# Refining a minibinder against a DUF3024 protein

The target is a DUF3024 domain-containing protein from *Halopseudomonas sabulinigri*.

Target sequence: MAFSEFEIKQIERAAAAFLEVRRPPAGVRHQVDLQVRINEQSIEVIELRPHHSDLSKAVESPTAKAEYVDQGQGWRVYWMPSDLEWHVYEPQPEVQSIEAFFTLVNADENACFFG

Starting binder sequence: MSELHSKEYARELASELEEIEREFKENPSLSSLDDEEQEAIFRLFRRILRYSLLQDGIISREEFEKLKEKDKDGGYQGLEALLKIIEKIIKSQ

Predicted structure:
Amino acid sequence: MAFSEFEIKQIERAAAAFLEVRRPPAGVRHQVDLQVRINEQSIEVIELRPHHSDLSKAVESPTAKAEYVDQGQGWRVYWMPSDLEWHVYEPQPEVQSIEAFFTLVNADENACFFG
Amino acid sequence: MSELHSKEYARELASELEEIEREFKENPSLSSLDDEEQEAIFRLFRRILRYSLLQDGIISREEFEKLKEKDKDGGYQGLEALLKIIEKIIKSQ
Repeated sequence: MAFSEFEIKQIERAAAAFLEVRRPPAGVRHQVDLQVRINEQSIEVIELRPHHSDLSKAVESPTAKAEYVDQGQGWRVYWMPSDLEWHVYEPQPEVQSIEAFFTLVNADENACFFG
Repeated sequence: MSELHSKEYARELASELEEIEREFKENPSLSSLDDEEQEAIFRLFRRILRYSLLQDGIISREEFEKLKEKDKDGGYQGLEALLKIIEKIIKSQ
């Protein structure tokens, strides 16, 4: 089931705050950028190099994922090591809010998301 | 991907990396940043490429881990290491 309109607004607000801290300056974003994508049951942090004219040709690297677990219960956290599969983030496999997810990713204490 | 497509892809990427290096050096939005901020952007770019090369089968997991370790040297040294690996792949054909 997709997120409600209320849930999407809350996620967008948290993502905007995260991007305000982490996104490259505007003049660099045509070369490299950072995005947050909202899927039906998950939120992904994506590092990318945009294509100048065709968004489907952007070079993308998924960095972190939060998957919603049960209604109102929390989020499971994933990262992508060099086997190119999503792995549970063992240092903190669950967080209680999407804001906590972005705080965790921004801190990156184990150099898993941005290392 | 066939050997011909992989070689063509590697050549296109090598050409793009040379152009990116020049663009980074000449971008006032980047060159006006302090060293720490510039390094964060270079690291972001190197991560994107490292994963892309691995996803496309151009480098192995071992090469990926070596590139990741060389990222600790930072700056253009990390980008030059990446270019050398790509050039080696092109020449091995």

All structures and binding effects described here are computed predictions, not measurements.

## Step 1: Leu30 to Asp and Lys68 to Gln

The starting binder is the first baseline. With Leu30 to Asp in its second helix and Lys68 to Gln in its fourth, predicted binding is greatly reduced. Leu30 only grazes target Val28, and Asp30 has no lasting contact. Lys68 rests against the target's last residue, Gly115, which Gln68 hardly reaches. Binder Ile20, Phe24 and Asn27 also lose contacts. A carboxylate may be poorly suited to the nonpolar surface near Val28, but either substitution could be responsible. Neither is kept.

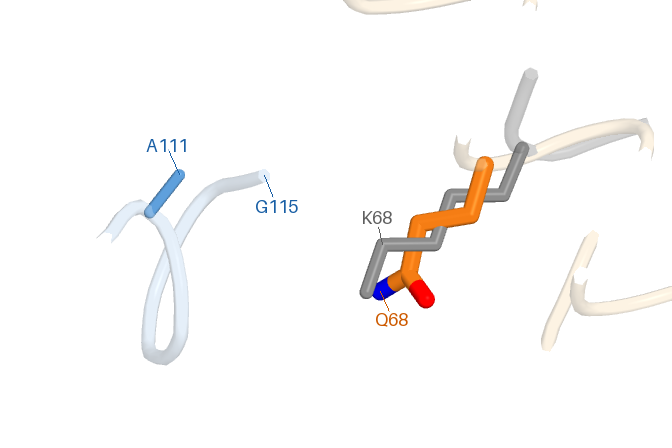
Lys68 to Gln near target Ala111 and Gly115, with the old side chain gray, the new one orange and target residues blue. Each close-up shows one of several predicted models, with close polar atoms joined by dashes; some don't hold up in repeat predictions, and the text doesn't count them.

## Step 2: Leu44 to Met and Phe64 to Tyr

Leu44 to Met in helix 3 and Phe64 to Tyr in helix 4 give a design that ranks higher. Met44 keeps leucine's contacts with target Pro24, Val32 and Glu47 and extends to Asp33 and Leu34. Tyr64 lies against target Ser82, as phenylalanine does. The reach of the longer, flexible methionine is a plausible explanation, although its effect is not isolated. Both substitutions enter the baseline.

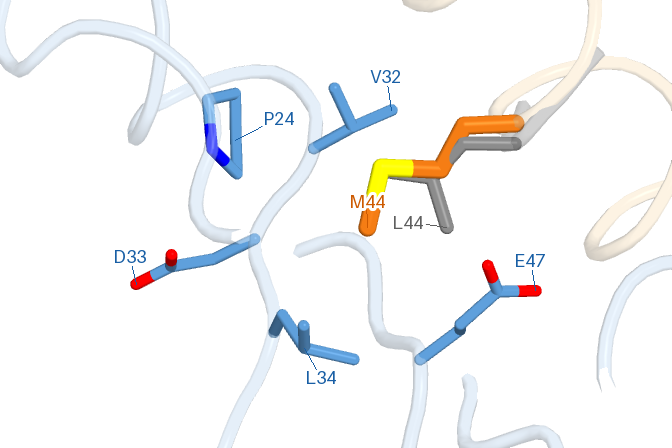
Leu44 to Met among target Pro24, Val32, Asp33, Leu34 and Glu47.

## Step 3: Ile48 to Val and Leu49 to Ile

Predicted binding is improved by Ile48 to Val with Leu49 to Ile, both in helix 3. The smaller Val48 gives up target Val32 but still sits against Glu47, Leu48, Arg49 and Val59 on the target's strands. Neither residue at binder position 49 makes a stable contact. Binder Tyr9 gains a hydrogen bond to target Arg49, and binder Leu30 meets target Pro25, so the pair may let the helices settle differently. Both are carried forward.

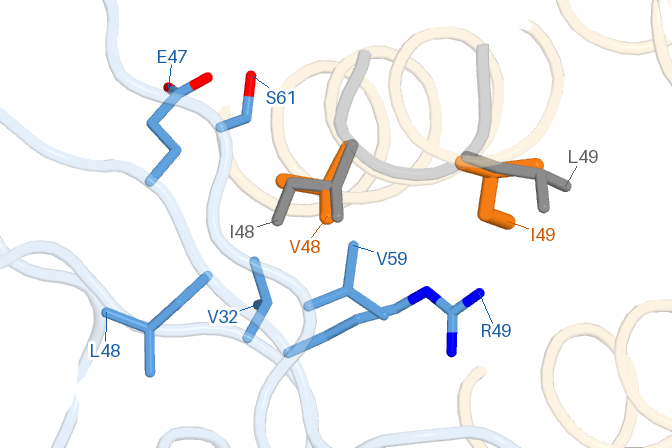
Ile48 to Val and Leu49 to Ile, with target Val32, Glu47, Leu48, Arg49 and Val59.

## Step 4: Tyr9 to Glu and Arg61 to Ala

Tyr9 to Glu in helix 1 and Arg61 to Ala in helix 4 leave predicted binding essentially unchanged. Glu9 loses the hydrogen bond to target Arg49, and Ala61 retains only a trace of arginine's packing against target Ser82 and Asp83. New contacts between helix 1 and target His52 and Ser53 may compensate, or the lost ones may matter little. The baseline stays.

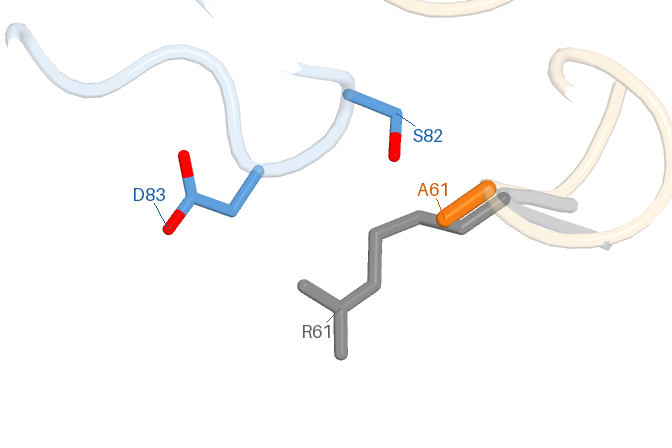
Arg61 to Ala beside target Ser82 and Asp83.

## Step 5: Ile41 to Met and Met44 to Lys

With Ile41 to Met and Met44 to Lys in helix 3, the design is predicted to bind much more weakly. Met41 keeps target Pro25 and exchanges Val28 for Pro24. Lys44 keeps target Val32, loses Pro24 and Glu47, and brings its positive charge close to target Arg22. Repulsion and lost packing at position 44 are likely costs, though Met41 may contribute. Both are discarded.

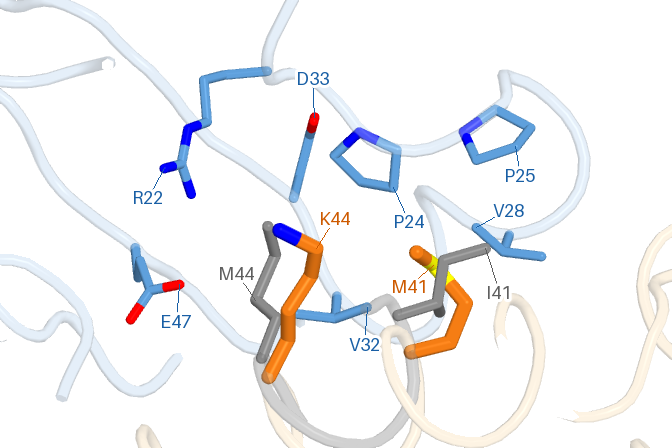
Met44 to Lys and Ile41 to Met, with target Arg22, Pro24, Pro25, Val28, Val32 and Glu47.

## Step 6: Ile20 to Leu and Gln55 to Lys

The combination of Ile20 to Leu in helix 1 and Gln55 to Lys in helix 3 is superior by the score. Leu20 stays against target Gln31 while easing away from Val28. Gln55 only brushes target Leu84, whereas Lys55 packs against it, perhaps because lysine's long hydrocarbon stem suits a leucine neighbour. Binder Glu16 and Glu19 also settle against target Arg49 and Gln31, respectively. The pair joins the baseline.

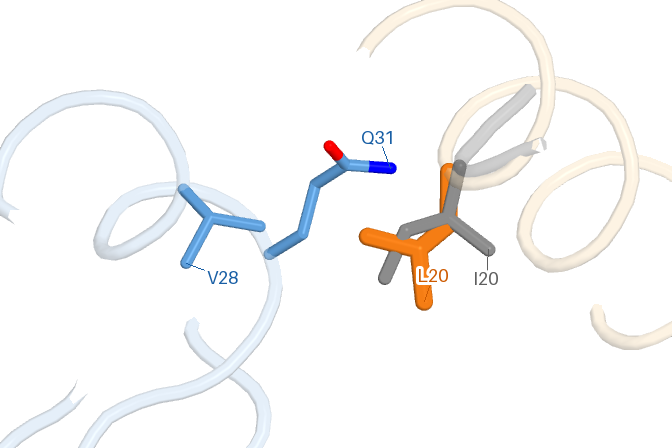
Ile20 to Leu next to target Val28 and Gln31.

## Step 7: Glu23 to Leu and Asn27 to Tyr

Glu23 to Leu in helix 1 and Asn27 to Tyr in the following loop are predicted to be tolerated, with no clear gain. Like glutamate, Leu23 only skims target Gly27, His30 and Gln31, adding a faint contact with Val28. Tyr27 loses asparagine's marginal contact with target Gly27. Neither new side chain engages the target firmly, and neither is adopted.

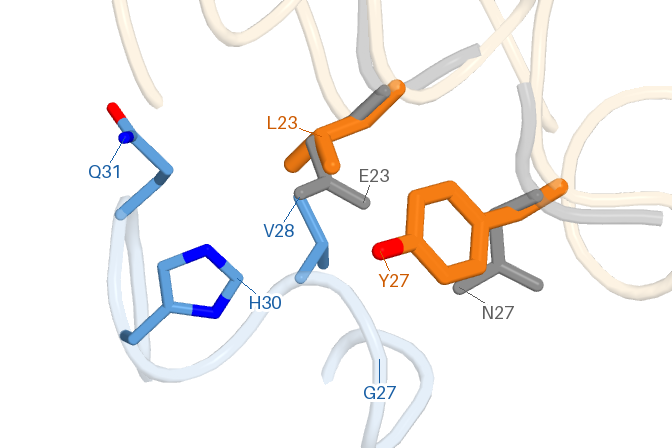
Glu23 to Leu and Asn27 to Tyr near target Gly27, Val28, His30 and Gln31.

## Step 8: Arg47 to Ala and Val48 to Gln

A design carrying Arg47 to Ala and Val48 to Gln, both in helix 3, ranks far lower. Arg47 forms a salt bridge with target Glu47 and both packs against Phe114 and hydrogen-bonds to its backbone. Alanine loses all of this. Gln48 gains a hydrogen bond to the backbone of target Glu47 but no longer covers Val59. The new bond apparently cannot offset the combined losses, and the baseline is retained.

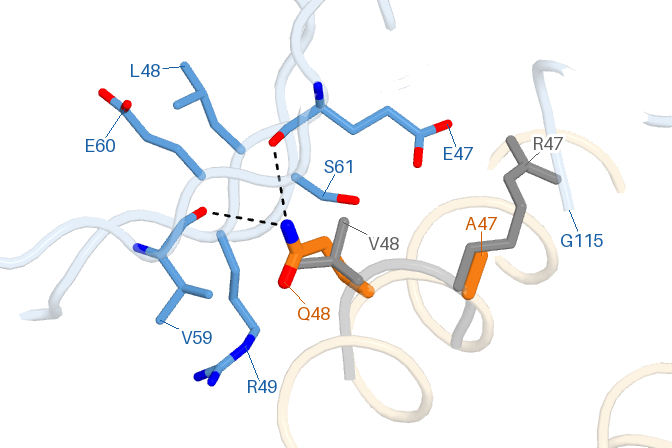
Val48 to Gln and Arg47 to Ala, with target Glu47, Leu48, Arg49, Val59 and Gly115.

## Step 9: Glu19 to Ala and Leu30 to Ile

Glu19 to Ala in helix 1, together with Leu30 to Ile in helix 2, reduces predicted binding. The short Ala19 loses glutamate's contact with target Gln31. Leu30 spans target Pro25 and Val28, while isoleucine, which branches closer to the backbone, holds only Val28. Either loss could account for the decline, and both substitutions are dropped.

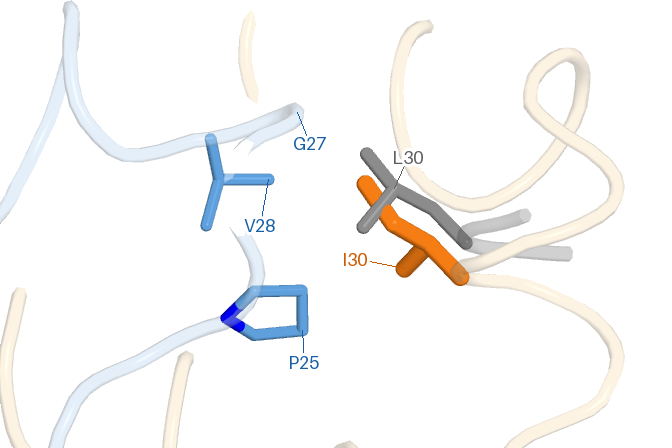
Leu30 to Ile beside target Pro25, Gly27 and Val28.

## Step 10: Phe45 to Trp and Tyr64 to Glu

After Phe45 to Trp in helix 3 and Tyr64 to Glu in helix 4, the design ranks about level with the baseline. Phe45 lies against target Gln31, Val32 and Arg49, but the bulkier tryptophan only grazes the first two. Glu64 replaces packing against target Ser82 with a hydrogen bond. This suggests that neither aromatic contact is essential. The baseline does not change.

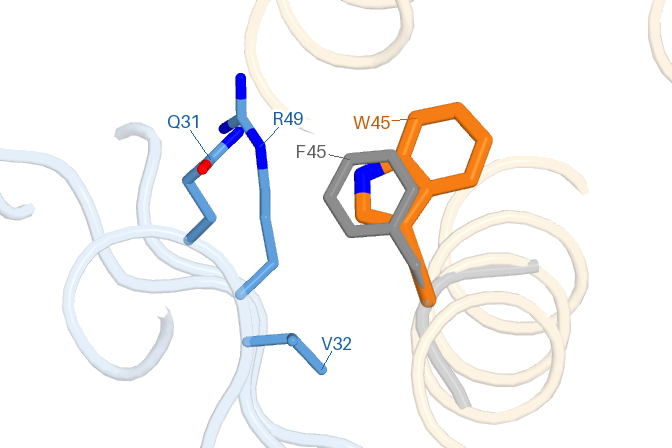
Phe45 to Trp with target Gln31, Val32 and Arg49.

## Step 11: Glu23 to Phe and Ile49 to Leu

Pairing Glu23 to Phe in helix 1 with the reversion Ile49 to Leu in helix 3 is inferior by the score. Phe23 packs against target Gly27, Val28 and His30, a region glutamate hardly reaches, and Leu49 brushes target Arg49. Meanwhile binder Glu19, Leu30 and Tyr51 lose their respective contacts with target Gln31, Pro25 and Val59. A local gain may thus be outweighed by losses elsewhere. The pair is set aside.

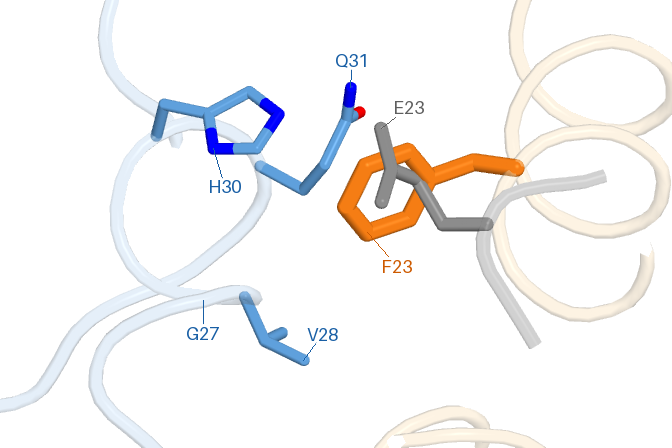
Glu23 to Phe near target Gly27, Val28, His30 and Gln31.

## Step 12: Phe45 to Gln and Leu54 to His

With Phe45 to Gln and Leu54 to His in helix 3, the design is predicted to bind more tightly. Gln45 gives up the ring's packing and keeps only slight contact with target Val32. His54 preserves leucine's contact with target Leu84 and hydrogen-bonds to the backbone of Ser82, where leucine can only pack. Histidine's ability to do both may suit this target loop, although the substitutions are not tested separately. This design becomes the baseline.

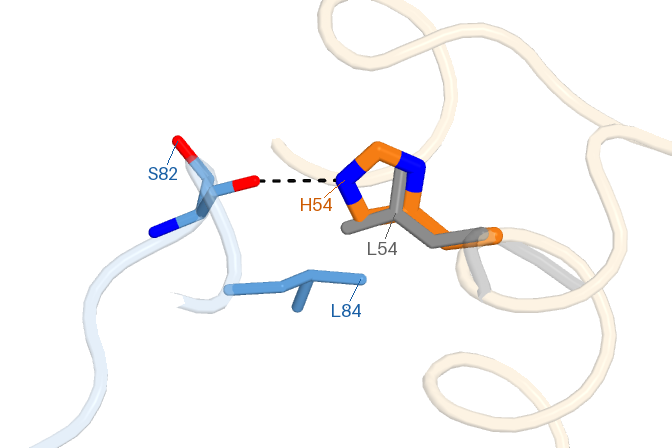
Leu54 to His beside target Ser82 and Leu84.

## Step 13: Glu19 to Lys and Ile41 to Ala

Together, Glu19 to Lys in helix 1 and Ile41 to Ala in helix 3 are predicted to be severely damaging. Lys19 loses the contact with target Gln31. Ile41 covers target Pro24 and Pro25, whereas Ala41 leaves both and only skims Val28 and Val32. Proline rings offer a nonpolar surface that a methyl group is probably too small to cover. Neither substitution is kept.

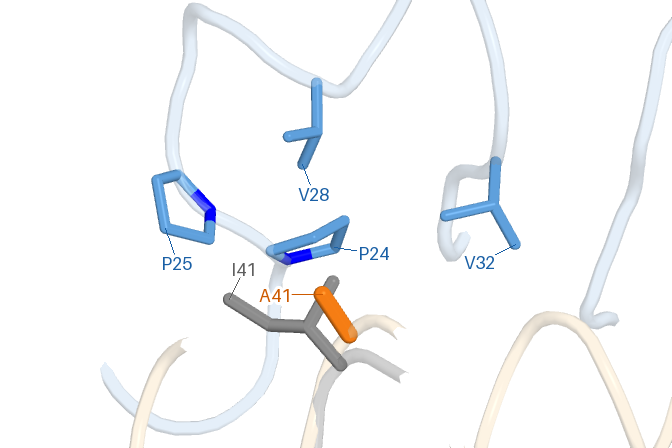
Ile41 to Ala with target Pro24, Pro25, Val28 and Val32.

## Step 14: Ile41 to Ala and Lys68 to Arg

Ile41 to Ala, now paired with Lys68 to Arg in helix 4, ranks lower than the baseline. Ala41 rests on target Val28 but again loses both prolines. Arg68 trades packing against target Gly115 for a hydrogen bond to the backbone of Ala111. A decline with two different partners points to Ala41 as a shared cause, without proving it. The baseline stands.

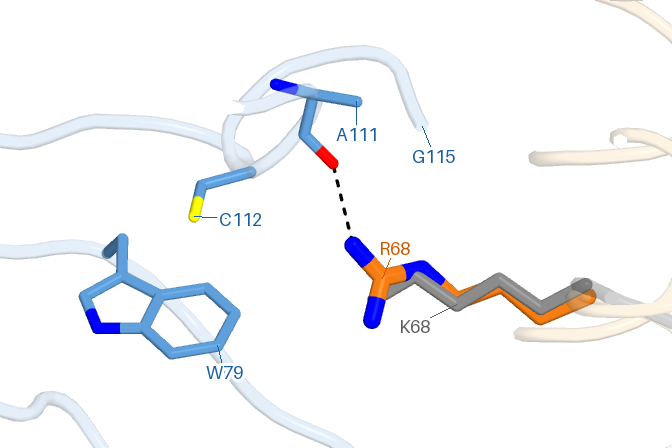
Lys68 to Arg among target Trp79, Ala111, Cys112 and Gly115.

## Step 15: Glu19 to Lys and Leu33 to Tyr

Predicted binding is about the same with Glu19 to Lys and Leu33 to Tyr, the latter in the loop after helix 2. This time Lys19 maintains the contact with target Gln31, and Tyr33 lies against target Pro25, which leucine scarcely meets. Lysine can evidently be accommodated at position 19, adding to the suspicion of Ala41 in step 13. The pair is not carried forward.

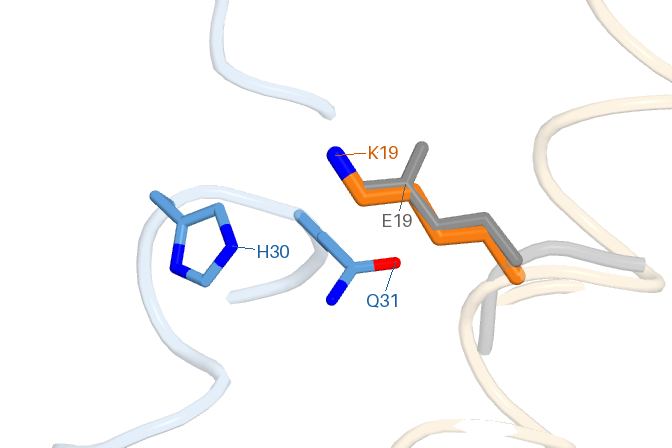
Glu19 to Lys next to target His30 and Gln31.

## Step 16: Glu65 to Asp and Asp73 to Ala

Glu65 to Asp and Asp73 to Ala, both in helix 4, are predicted to be roughly neutral. The shorter Asp65 loses glutamate's packing against target Ser82 but preserves the hydrogen bond, so either acid seems adequate. Binder position 73 has no persistent target contact before or after. The baseline remains in place.

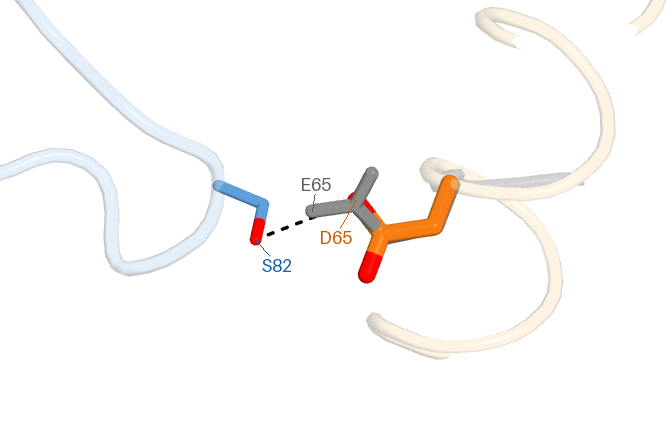
Glu65 to Asp beside target Ser82.

## Step 17: Tyr9 to Glu and Val48 to His

Tyr9 to Glu in helix 1 with Val48 to His in helix 3 is far inferior by the score. Glu9 loses only glancing contacts with target Arg49 and Val59. His48 keeps target Arg49 but loses Glu47, Leu48 and Val59, and the salt bridge from binder Glu12 to Arg49 disappears. Since Glu9 is tolerated in step 4, on an earlier baseline, the likelier cause is a poor fit of the larger, polar histidine. Both are rejected.

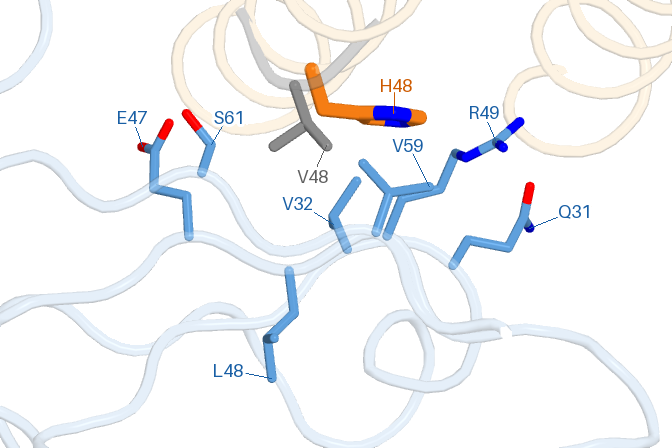
Val48 to His with target Val32, Glu47, Leu48, Arg49 and Val59.

## Step 18: Glu12 to Leu and Arg47 to Trp

With Glu12 to Leu in helix 1 and Arg47 to Trp in helix 3, predicted binding is sharply reduced. Their respective salt bridges to target Arg49 and Glu47 vanish. Trp47 packs broadly against target Glu47, Thr63 and Phe113 through Gly115 and hydrogen-bonds to Ser61, but binder Arg50 and Lys68 lose hold of Gly115. The added packing seems a poor replacement for the lost charge pairs and terminal contacts. Neither substitution is adopted.

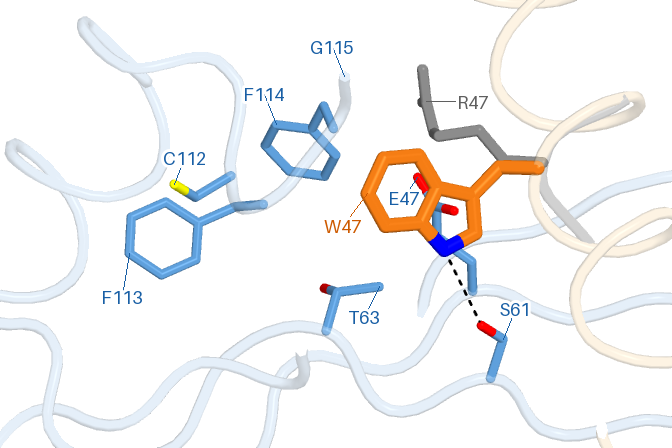
Arg47 to Trp among target Glu47, Ser61, Thr63, Phe113, Phe114 and Gly115.

## The resulting design

The best design is the baseline set in step 12, which ranks far higher than the start and has a confidently predicted interface. It carries Ile20 to Leu, Leu44 to Met, Phe45 to Gln, Ile48 to Val, Leu49 to Ile, Leu54 to His, Gln55 to Lys and Phe64 to Tyr.

Final binder sequence: MSELHSKEYARELASELEELEREFKENPSLSSLDDEEQEAIFRMQRRVIRYSLHKDGIISREEYEKLKEKDKDGGYQGLEALLKIIEKIIKSQ

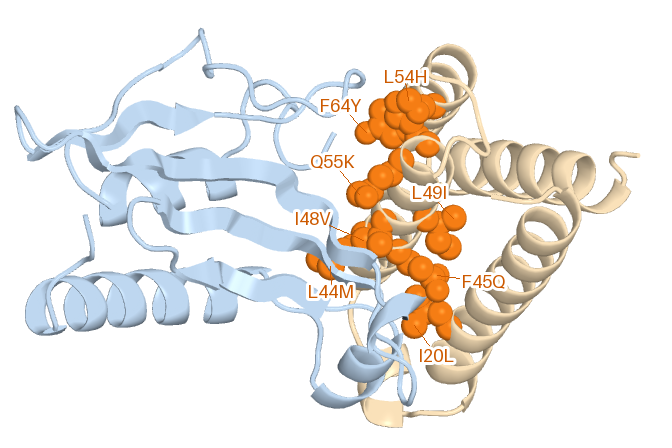
The final complex, with the target pale blue, the binder pale orange and side chains that differ from the start as orange spheres.

## What this target wants from a binder

Because the substitutions come in pairs, preferences at single positions are inferences. The predictions favor an interface carried by binder helix 3, with a sizeable nonpolar residue, Ile41, over target Pro24 and Pro25, a flexible Met44 reaching target Val32 and Leu34, and a compact Val48 against the target's strands. They favor Arg47 paired with target Glu47 and the Phe114 backbone, and His54 and Lys55 against target Leu84, with the histidine hydrogen-bonding to Ser82.

In support, the favored design places binder Leu30 on target Pro25 and Val28, the acidic Glu12 and Glu16 beside target Arg49, and Arg50 and Lys68 at target Gly115. Binder positions 27, 33, 45, 61, 64, 65 and 73 appear more permissive.

The predictions disfavor designs with aspartate or isoleucine at binder position 30, alanine at 41, a positive charge at 44, larger polar residues at 48, or the salt bridges removed. Extra aromatic packing at 23 or 47 brings no predicted advantage when established contacts are lost along the way.